Client: This site on Haliotis fibrinogen-like protein 1 mixes aromatic and aliphatic side chains with charges of both signs. How does a binder cover the greasy parts without stranding a charge away from water?

The target sequence is: MQDCTEGAQTDHYKDFTESSMFHIQPNNAPRTYKVVCNMDGWSPGWTYFLSRSFDRADVNFSRPWAEYKHGFGIFNDQGNFWSGLDMMYHVTNNRPHKMRVFLLFQEEGKLVYRKYIYNDFKVSSESYGYNFTFSSAGSPGVDNNPAIDGMSAFLGSRFSTYDVDNDNDNNGNCANIHQSGWWFTTCDGFNPTGQPQPPSVQYKTSDPTQLSWPHSLNYSPVQIRMFVIAENS

The starting minibinder, 77 residues long, is: MQTVDFENDGIKFRVLYDEETGEFSVANPDYKVEAQAFEDKEAAILIKSNDPSKPTLFVRMKQNRKGKLRFVSVTEV

The predicted pose of the binder on its target:
């Protein structure tokens, strides 16, 4: 299958009720990729890019470029993982995909899921530093709990890791400061691949390694997921 | 009304989900649901003990295409 969306549309997978590890090969990709597909729920066929949550076995996200390129972590529905920039490039350039960011916060003693959608989300090749683009963004439909746009601040930025510093900050290596890989601009921004904290740590702190995403009351997510589905399926 | 059963540290739990109200509860009288979220067939709840020496439980559940909930994981927090 070229992506998880194709897999979910076949008779073999359309009654499949679990997210699990699959092998995909986008049409022009040089090899297969190990990915997690979300095959359960209302709209199956999402290809995961990122999953990180406080309640799972810890995975070190301070990884070199080669590992962010190829992927790392525990590839299942209870794992923390990064699927790999090379896979993200091939999947999003094989055919149009929309990307969903799905976040869990604890807000004033309540748990709240928040989501945001990026249409025609594309990751460029390694020679362009895997930078990304999208055509439009917003909350889906009549969602009462939208996330804030956390990706537009990184448009046009090259991906950085501790061993490949592509950020715009002369005062440090943002990937080393944040202990993660991301499309960092300056080192004082958000860390979407950062270390998730338990629900008792409600707010974004001064710890630069903490998982963070924009929020109007400065709450910090306890979980982040990023995944894509083919458009016009 | 749906039920989701799990065990943590030798204690059996039964989570109740009221499909009409969207509210979770727990059958064990020494525990209560402190917080919940349910979005896109994913649910997370915090179950707190009346005994402050016992940990709070973070419980994940998923709903299949037929609307049936299943247990995913429990974590002490």
């Amino acid at each position: 299958m070229q992506d998880c969306t194709e897999g979910a549309q076949t008779d073999h997978y359309k009654d499949f009720t679990e997210s699990s590890m699959f092998h995909i090969q986008p049409n022009n990709a040089p090899r297969t990729y190990k990915v997690v597909c979300n095959m359960d729920g209302w709209s199956p066929g999402w290809t995961y890019f990122l999953s990180r949550s406080f309640d799972r076995a810890d995975v070190n996200f301070s990884r070199p470029w080669a590992e962010y390129k190829h992927g790392f972590g525990i590839f299942n529905d209870q794992g923390n993982f990064w699927s790999g920039l090379d896979m993200m490039y091939h999947v999003t350039n094989n055919r149009p995909h929309k990307m969903r960011v799905f976040l869990l916060f604890q807000e004033e003693g309540k748990l709240v899921y928040r989501k945001y959608i990026y249409n025609d989300f594309k990751v460029s090749s390694e020679s362009y530093g895997y930078n990304f683009t999208f055509s439009s963004a917003g909350s889906p439909g009549v969602d009462n709990n939208p996330a804030i746009d956390g990706m537009s601040a990184f448009l046009g930025s090259r991906f950085s890791t501790y061993d490949v510093d592509n950020d715009n900050d002369n005062n440090g290596n943002c990937a080393n400061i944040h202990q993660s890989g991301w499309w960092f601009t300056t080192c004082d921004g958000f860390n979407p691949t950062g270390q998730p904290q338990p629900p008792s740590v409600q707010y974004k702190t001064s710890d630069p390694t903490q998982l963070s995403w924009p929020h109007s009351l400065n709450y910090s997510p306890v979980q982040i997921r990023m995944f894509v589905i083919a458009e016009n399926s | 009304m749906q039920t989701v059963d799990f065990e943590n540290d030798g204690i059996k739990f039964r989570v109740l989900y009221d499909e009409e109200t969207g509210e979770f509860s727990v059958a064990n009288p020494d525990y209560k649901v402190e917080a919940q979220a349910f979005e896109d067939k994913e649910a997370a709840i915090l179950i707190k003990s009346n005994d402050p020496s016992k940990p709070t439980l973070f419980v994940r559940m998923k709903q299949n295409r037929k609307g049936k909930l299943r247990f995913v994981s429990v974590t002490e927090v």

Consultant: We can judge each step against the template, meaning the best design so far. The structures and outcomes are model predictions, so experiments might show something different.

Client: What does A35->Y do, in the binder's fourth strand?

Consultant: Predicted binding is much weaker. Alanine rests against target K110, whereas the tyrosine variant cannot be placed reliably. The ring may be too bulky there.

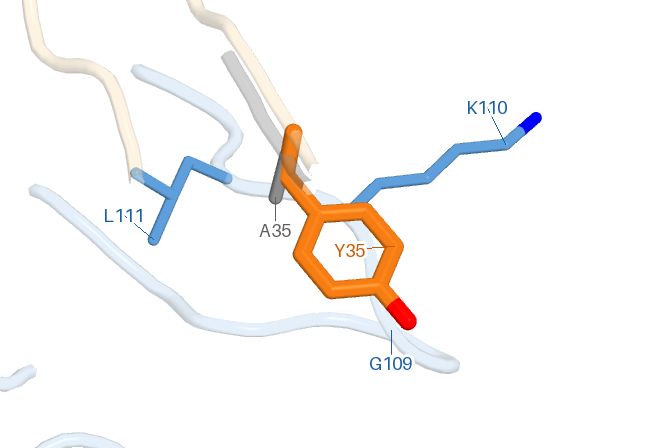
A35->Y beside target G109, K110 and L111, with the old side chain gray, the new one orange and target residues blue. The close-ups each come from a single predicted structure, whose polar contacts are dashed; the text goes by what most predictions agree on, which may be fewer bonds.

Client: And E39->P, further along that strand?

Consultant: The modelled interaction gets weaker. Proline keeps glutamate's contacts with target F102 and Y113 but loses the salt bridge to target K115. That loss probably matters, and proline also tends to suit strands poorly.

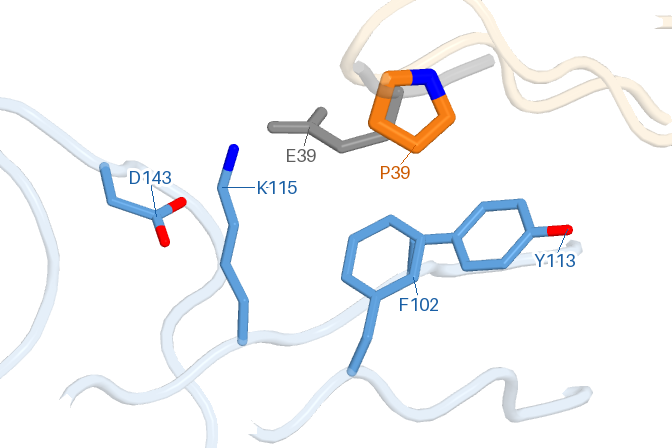
E39->P with target F102, Y113, K115 and D143.

Client: What about F58->H, in strand six?

Consultant: Predicted affinity decreases sharply. Phenylalanine lies against target F54, D55 and L104, and with histidine no dependable binding arrangement emerges. A smaller, more polar ring is likely a poor match for this largely hydrophobic patch.

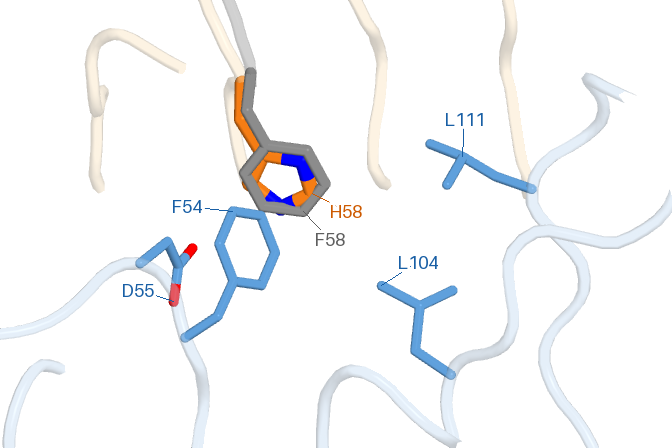
F58->H with target F54, D55, L104 and L111.

Client: How does E42->N fare, in strand five?

Consultant: Predicted binding is about the same, so the template stays. The salt bridge to target R225 becomes a hydrogen bond, and asparagine settles against target F102 and Y113, which may offset the lost charge pairing.

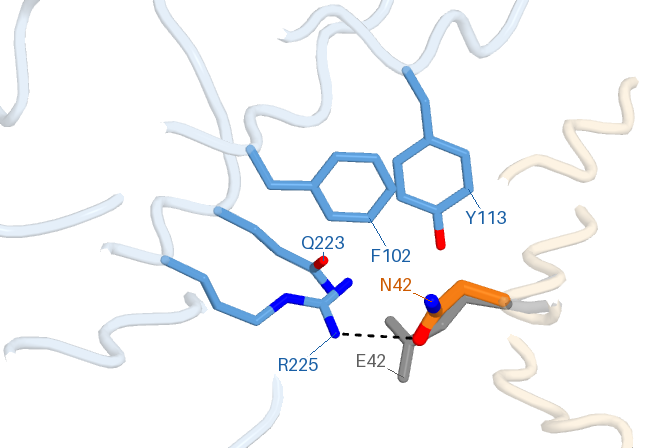
E42->N with target F102, Y113, Q223 and R225.

Client: What happens with F38->L, in strand four?

Consultant: The modelled interaction gets stronger, and this becomes the template. Both side chains only graze target Y113, so their own contacts don't explain it. Binder E42 gains contact with target F102, suggesting an indirect effect.

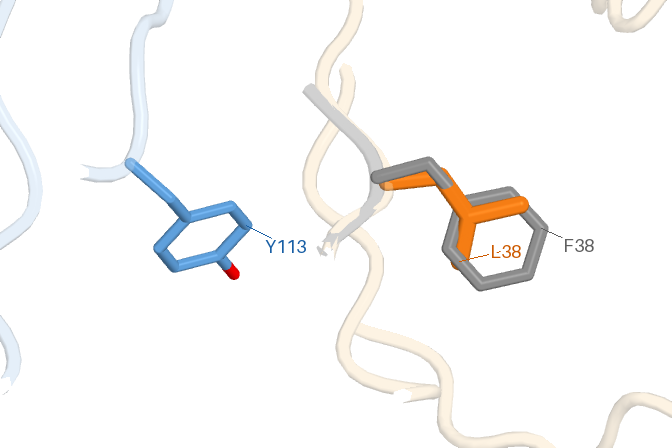
F38->L with target Y113.

Client: With L38 in place, what does A44->D do in strand five?

Consultant: Predicted affinity decreases. Alanine sits at the fringe of target L104, L111 and Y113. Aspartate presses against L104 and Y113 and hydrogen-bonds to the latter, as does the backbone of binder E42. Stripping water from a carboxylate in these greasy surroundings may cost more than the new bonds repay.

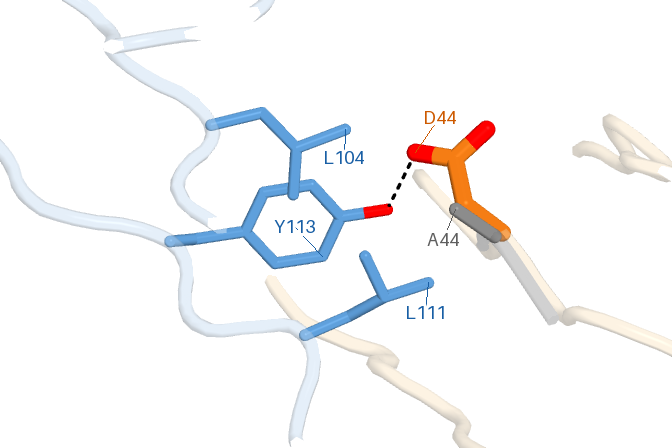
A44->D with target L104, L111 and Y113.

Client: And its neighbor, A43->H?

Consultant: Predicted binding is far weaker. Alanine brushes target Y113, while histidine finds no lasting partner. Despite some new contacts nearby, binder D40 loses its salt bridge to target K115, and binder E42 comes off target F102 and Y113. The larger residue seems to disturb its neighbors.

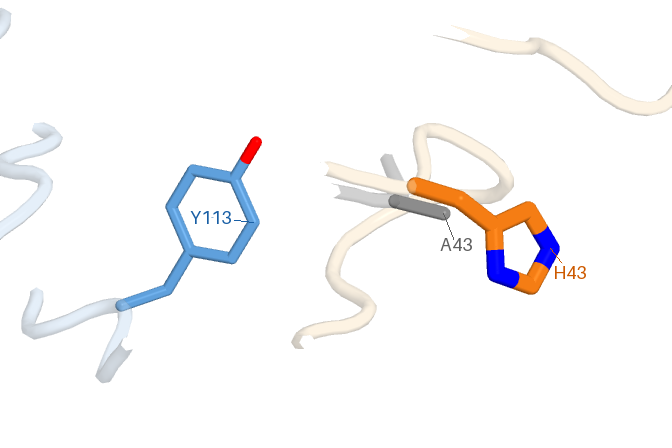
A43->H with target Y113.

Client: What about A37->Y/Q63->P/R65->W, in strand four, strand six and a loop?

Consultant: The modelled interaction gets much weaker. In the template, A37 lies on target L111 and Y113, Q63 skims target G41, and R65 hydrogen-bonds to the backbone of target K14. The variant has no trustworthy placement. Crowding or a distorted strand is plausible, but no single mutation can be blamed.

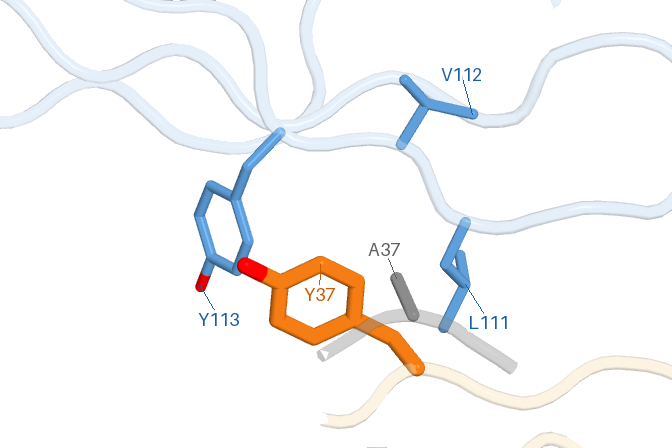
A37->Y with target L111, V112 and Y113.

Client: How does A43->D do in strand five?

Consultant: Predicted affinity decreases greatly. Like alanine, aspartate hardly reaches target Y113, yet binder A35 loses contact with target L111, and binder K41 with target G41. As with histidine, the damage appears indirect.

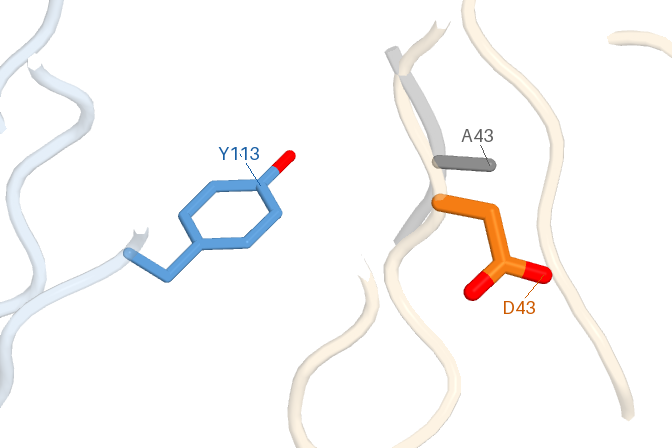
A43->D with target Y113.

Client: What comes of E34->D/K41->G/E42->V, spanning strands four and five and the loop between?

Consultant: Predicted binding is stronger, and all three mutations enter the template. Position 34 stays marginal to target G109. Glycine gives up most of lysine's contact with target G41 and W42. Valine still lies on target F102 and Y113, without the salt bridge to target R225. Meanwhile, binder Q63 gains packing and a backbone hydrogen bond with target W42, and binder R65 meets target P44. Those gains may explain the result, though no mutation earns the credit alone.

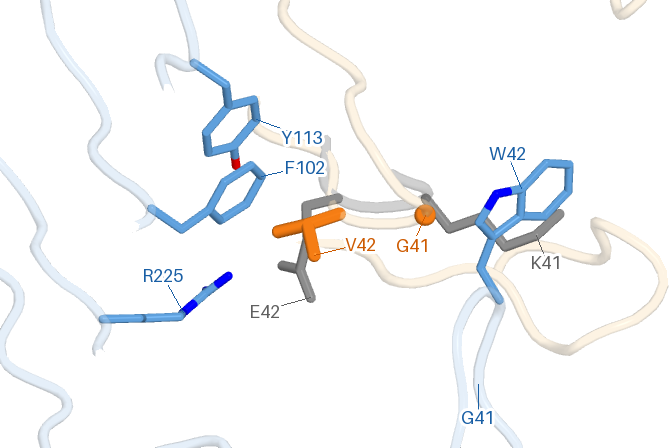
K41->G/E42->V with target G41, W42, F102, Y113 and R225.

Client: And V42->D on that template?

Consultant: Predicted affinity increases, and D42 is carried forward. Aspartate keeps valine's contacts with target F102 and Y113 and restores the salt bridge to target R225. This apparently outweighs a lost bridge between binder R60 and target D55. Since asparagine roughly matches glutamate earlier, a hydrogen bond to that arginine may also serve.

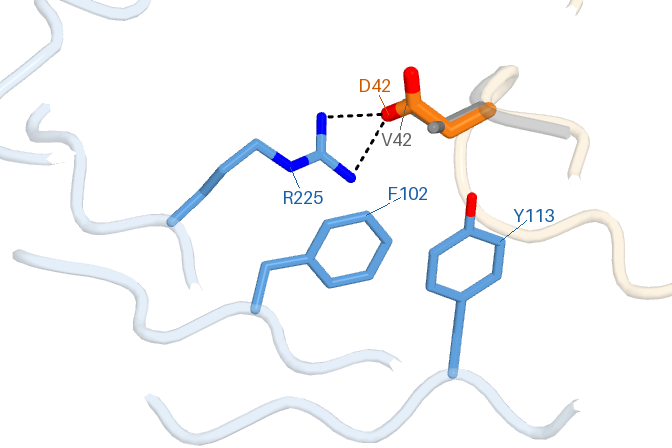
V42->D with target F102, Y113 and R225.

Client: What does Q63->E do in strand six?

Consultant: The modelled interaction gets weaker. Glutamine's packing and backbone hydrogen bond with target W42 give way to glancing contact with target G41 and W42. The two side chains are similar in shape, so the added charge is the likely cause.

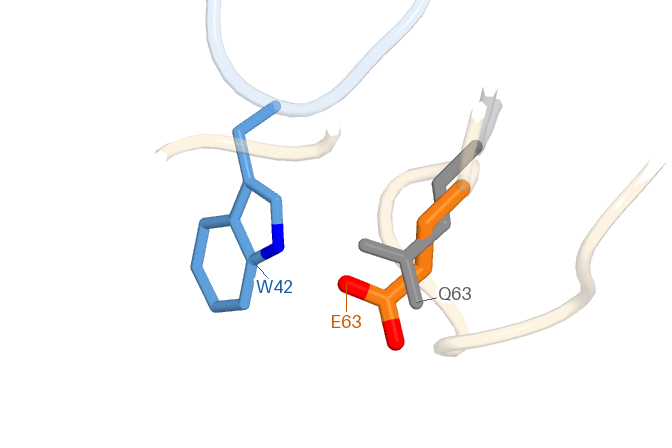
Q63->E with target W42.

Client: How about A43->Y, back in strand five?

Consultant: Predicted binding is much weaker. Tyrosine loses even alanine's faint touch on target Y113, and the binder shifts. Binder D34 and Q36 pick up contacts around target K110 and L111, but binder A35 and A37 leave L111, and A37 also leaves target Y113. Three chemically different replacements now suggest that position 43 has little room beyond a methyl group.

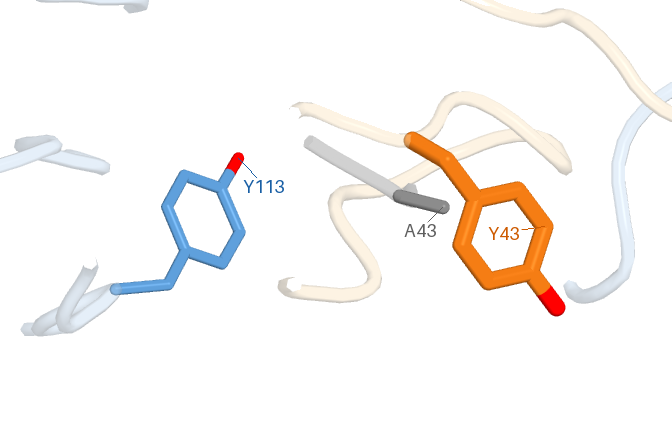
A43->Y with target Y113.

Client: And L46->A, in the same strand?

Consultant: Predicted affinity decreases. Leucine covers target L111, which alanine scarcely reaches. Binder F58 gains contact with that residue, while binder R65 loses a hydrogen bond to the backbone of target A8. Reduced hydrophobic cover probably contributes.

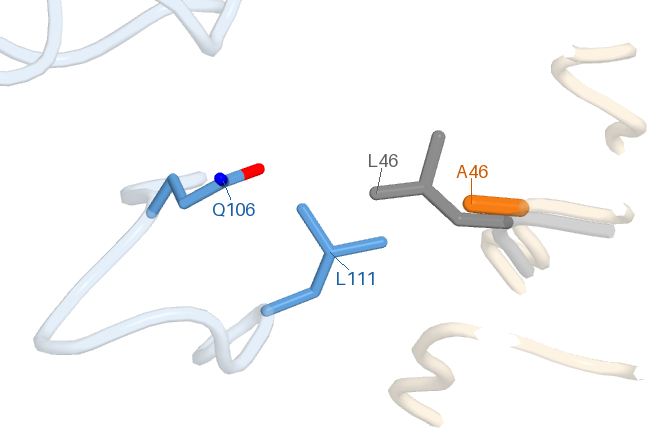
L46->A with target Q106 and L111.

Client: What is the effect of Q63->Y, in strand six?

Consultant: The modelled interaction gets weaker. Tyrosine still leans on target W42, but the backbone-to-backbone hydrogen bond disappears. Glutamate loses that bond too, which suggests that glutamine helps by letting the two backbones meet.

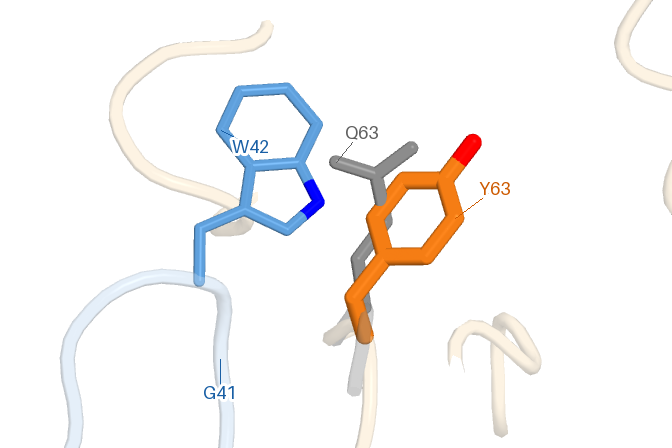
Q63->Y with target G41 and W42.

Client: What about E39->N, in strand four?

Consultant: Predicted binding is weaker. Asparagine keeps the contacts with target F102 and Y113 and removes a like charge near target D143, but the salt bridge to target K115 becomes a hydrogen bond. Together with the proline result, this implies that the negative charge is worth keeping.

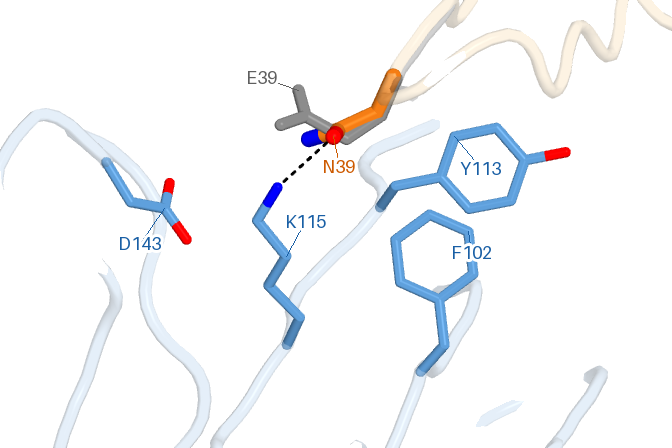
E39->N with target F102, Y113, K115 and D143.

Client: Which design comes out best overall?

Consultant: The one carrying E34->D/F38->L/K41->G/E42->D relative to the start. Its predicted binding is far stronger than the starting design's, and its interface is modelled with confidence.

Its sequence is: MQTVDFENDGIKFRVLYDEETGEFSVANPDYKVDAQALEDGDAAILIKSNDPSKPTLFVRMKQNRKGKLRFVSVTEV

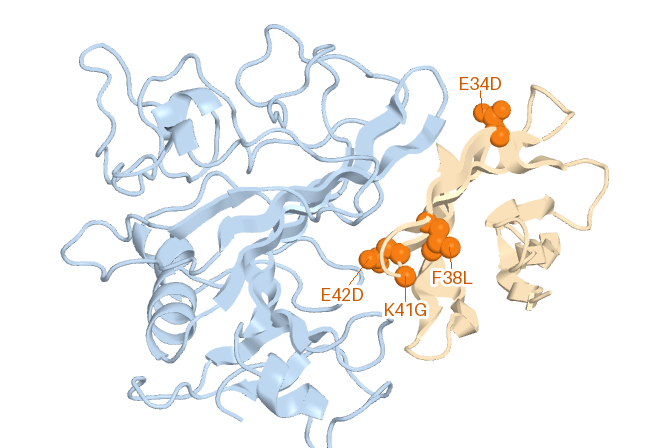
The whole final complex, with the target pale blue, the binder pale orange and side chains that differ from the start as orange spheres.

Client: So what does this target want from a binder?

Consultant: The predictions favor hydrophobic cover bordered by acids that have partners. Binder F58 supplies a nonpolar ring for target F54 and L104, and binder L46 a sizeable aliphatic chain for target L111, where the small binder residues A35 and A37 also sit. Among the binder's acids, E39 pairs with target K115, D42 with target R225, and D40, which no step changes, with target R100 and K115. Glutamine is preferred at binder position 63, where the backbone bonds to target W42. Binder L38 seems to help indirectly, while D34 and G41 are supported only as part of a combination.

On the binder, the predictions argue against tyrosine at 35, enlarging A43, placing an acid at 44, trimming L46, making the ring at 58 polar, or neutralizing E39. They favor placing acids where they can reach the target's lysine and arginine side chains, and keeping alanine where the fit appears tight.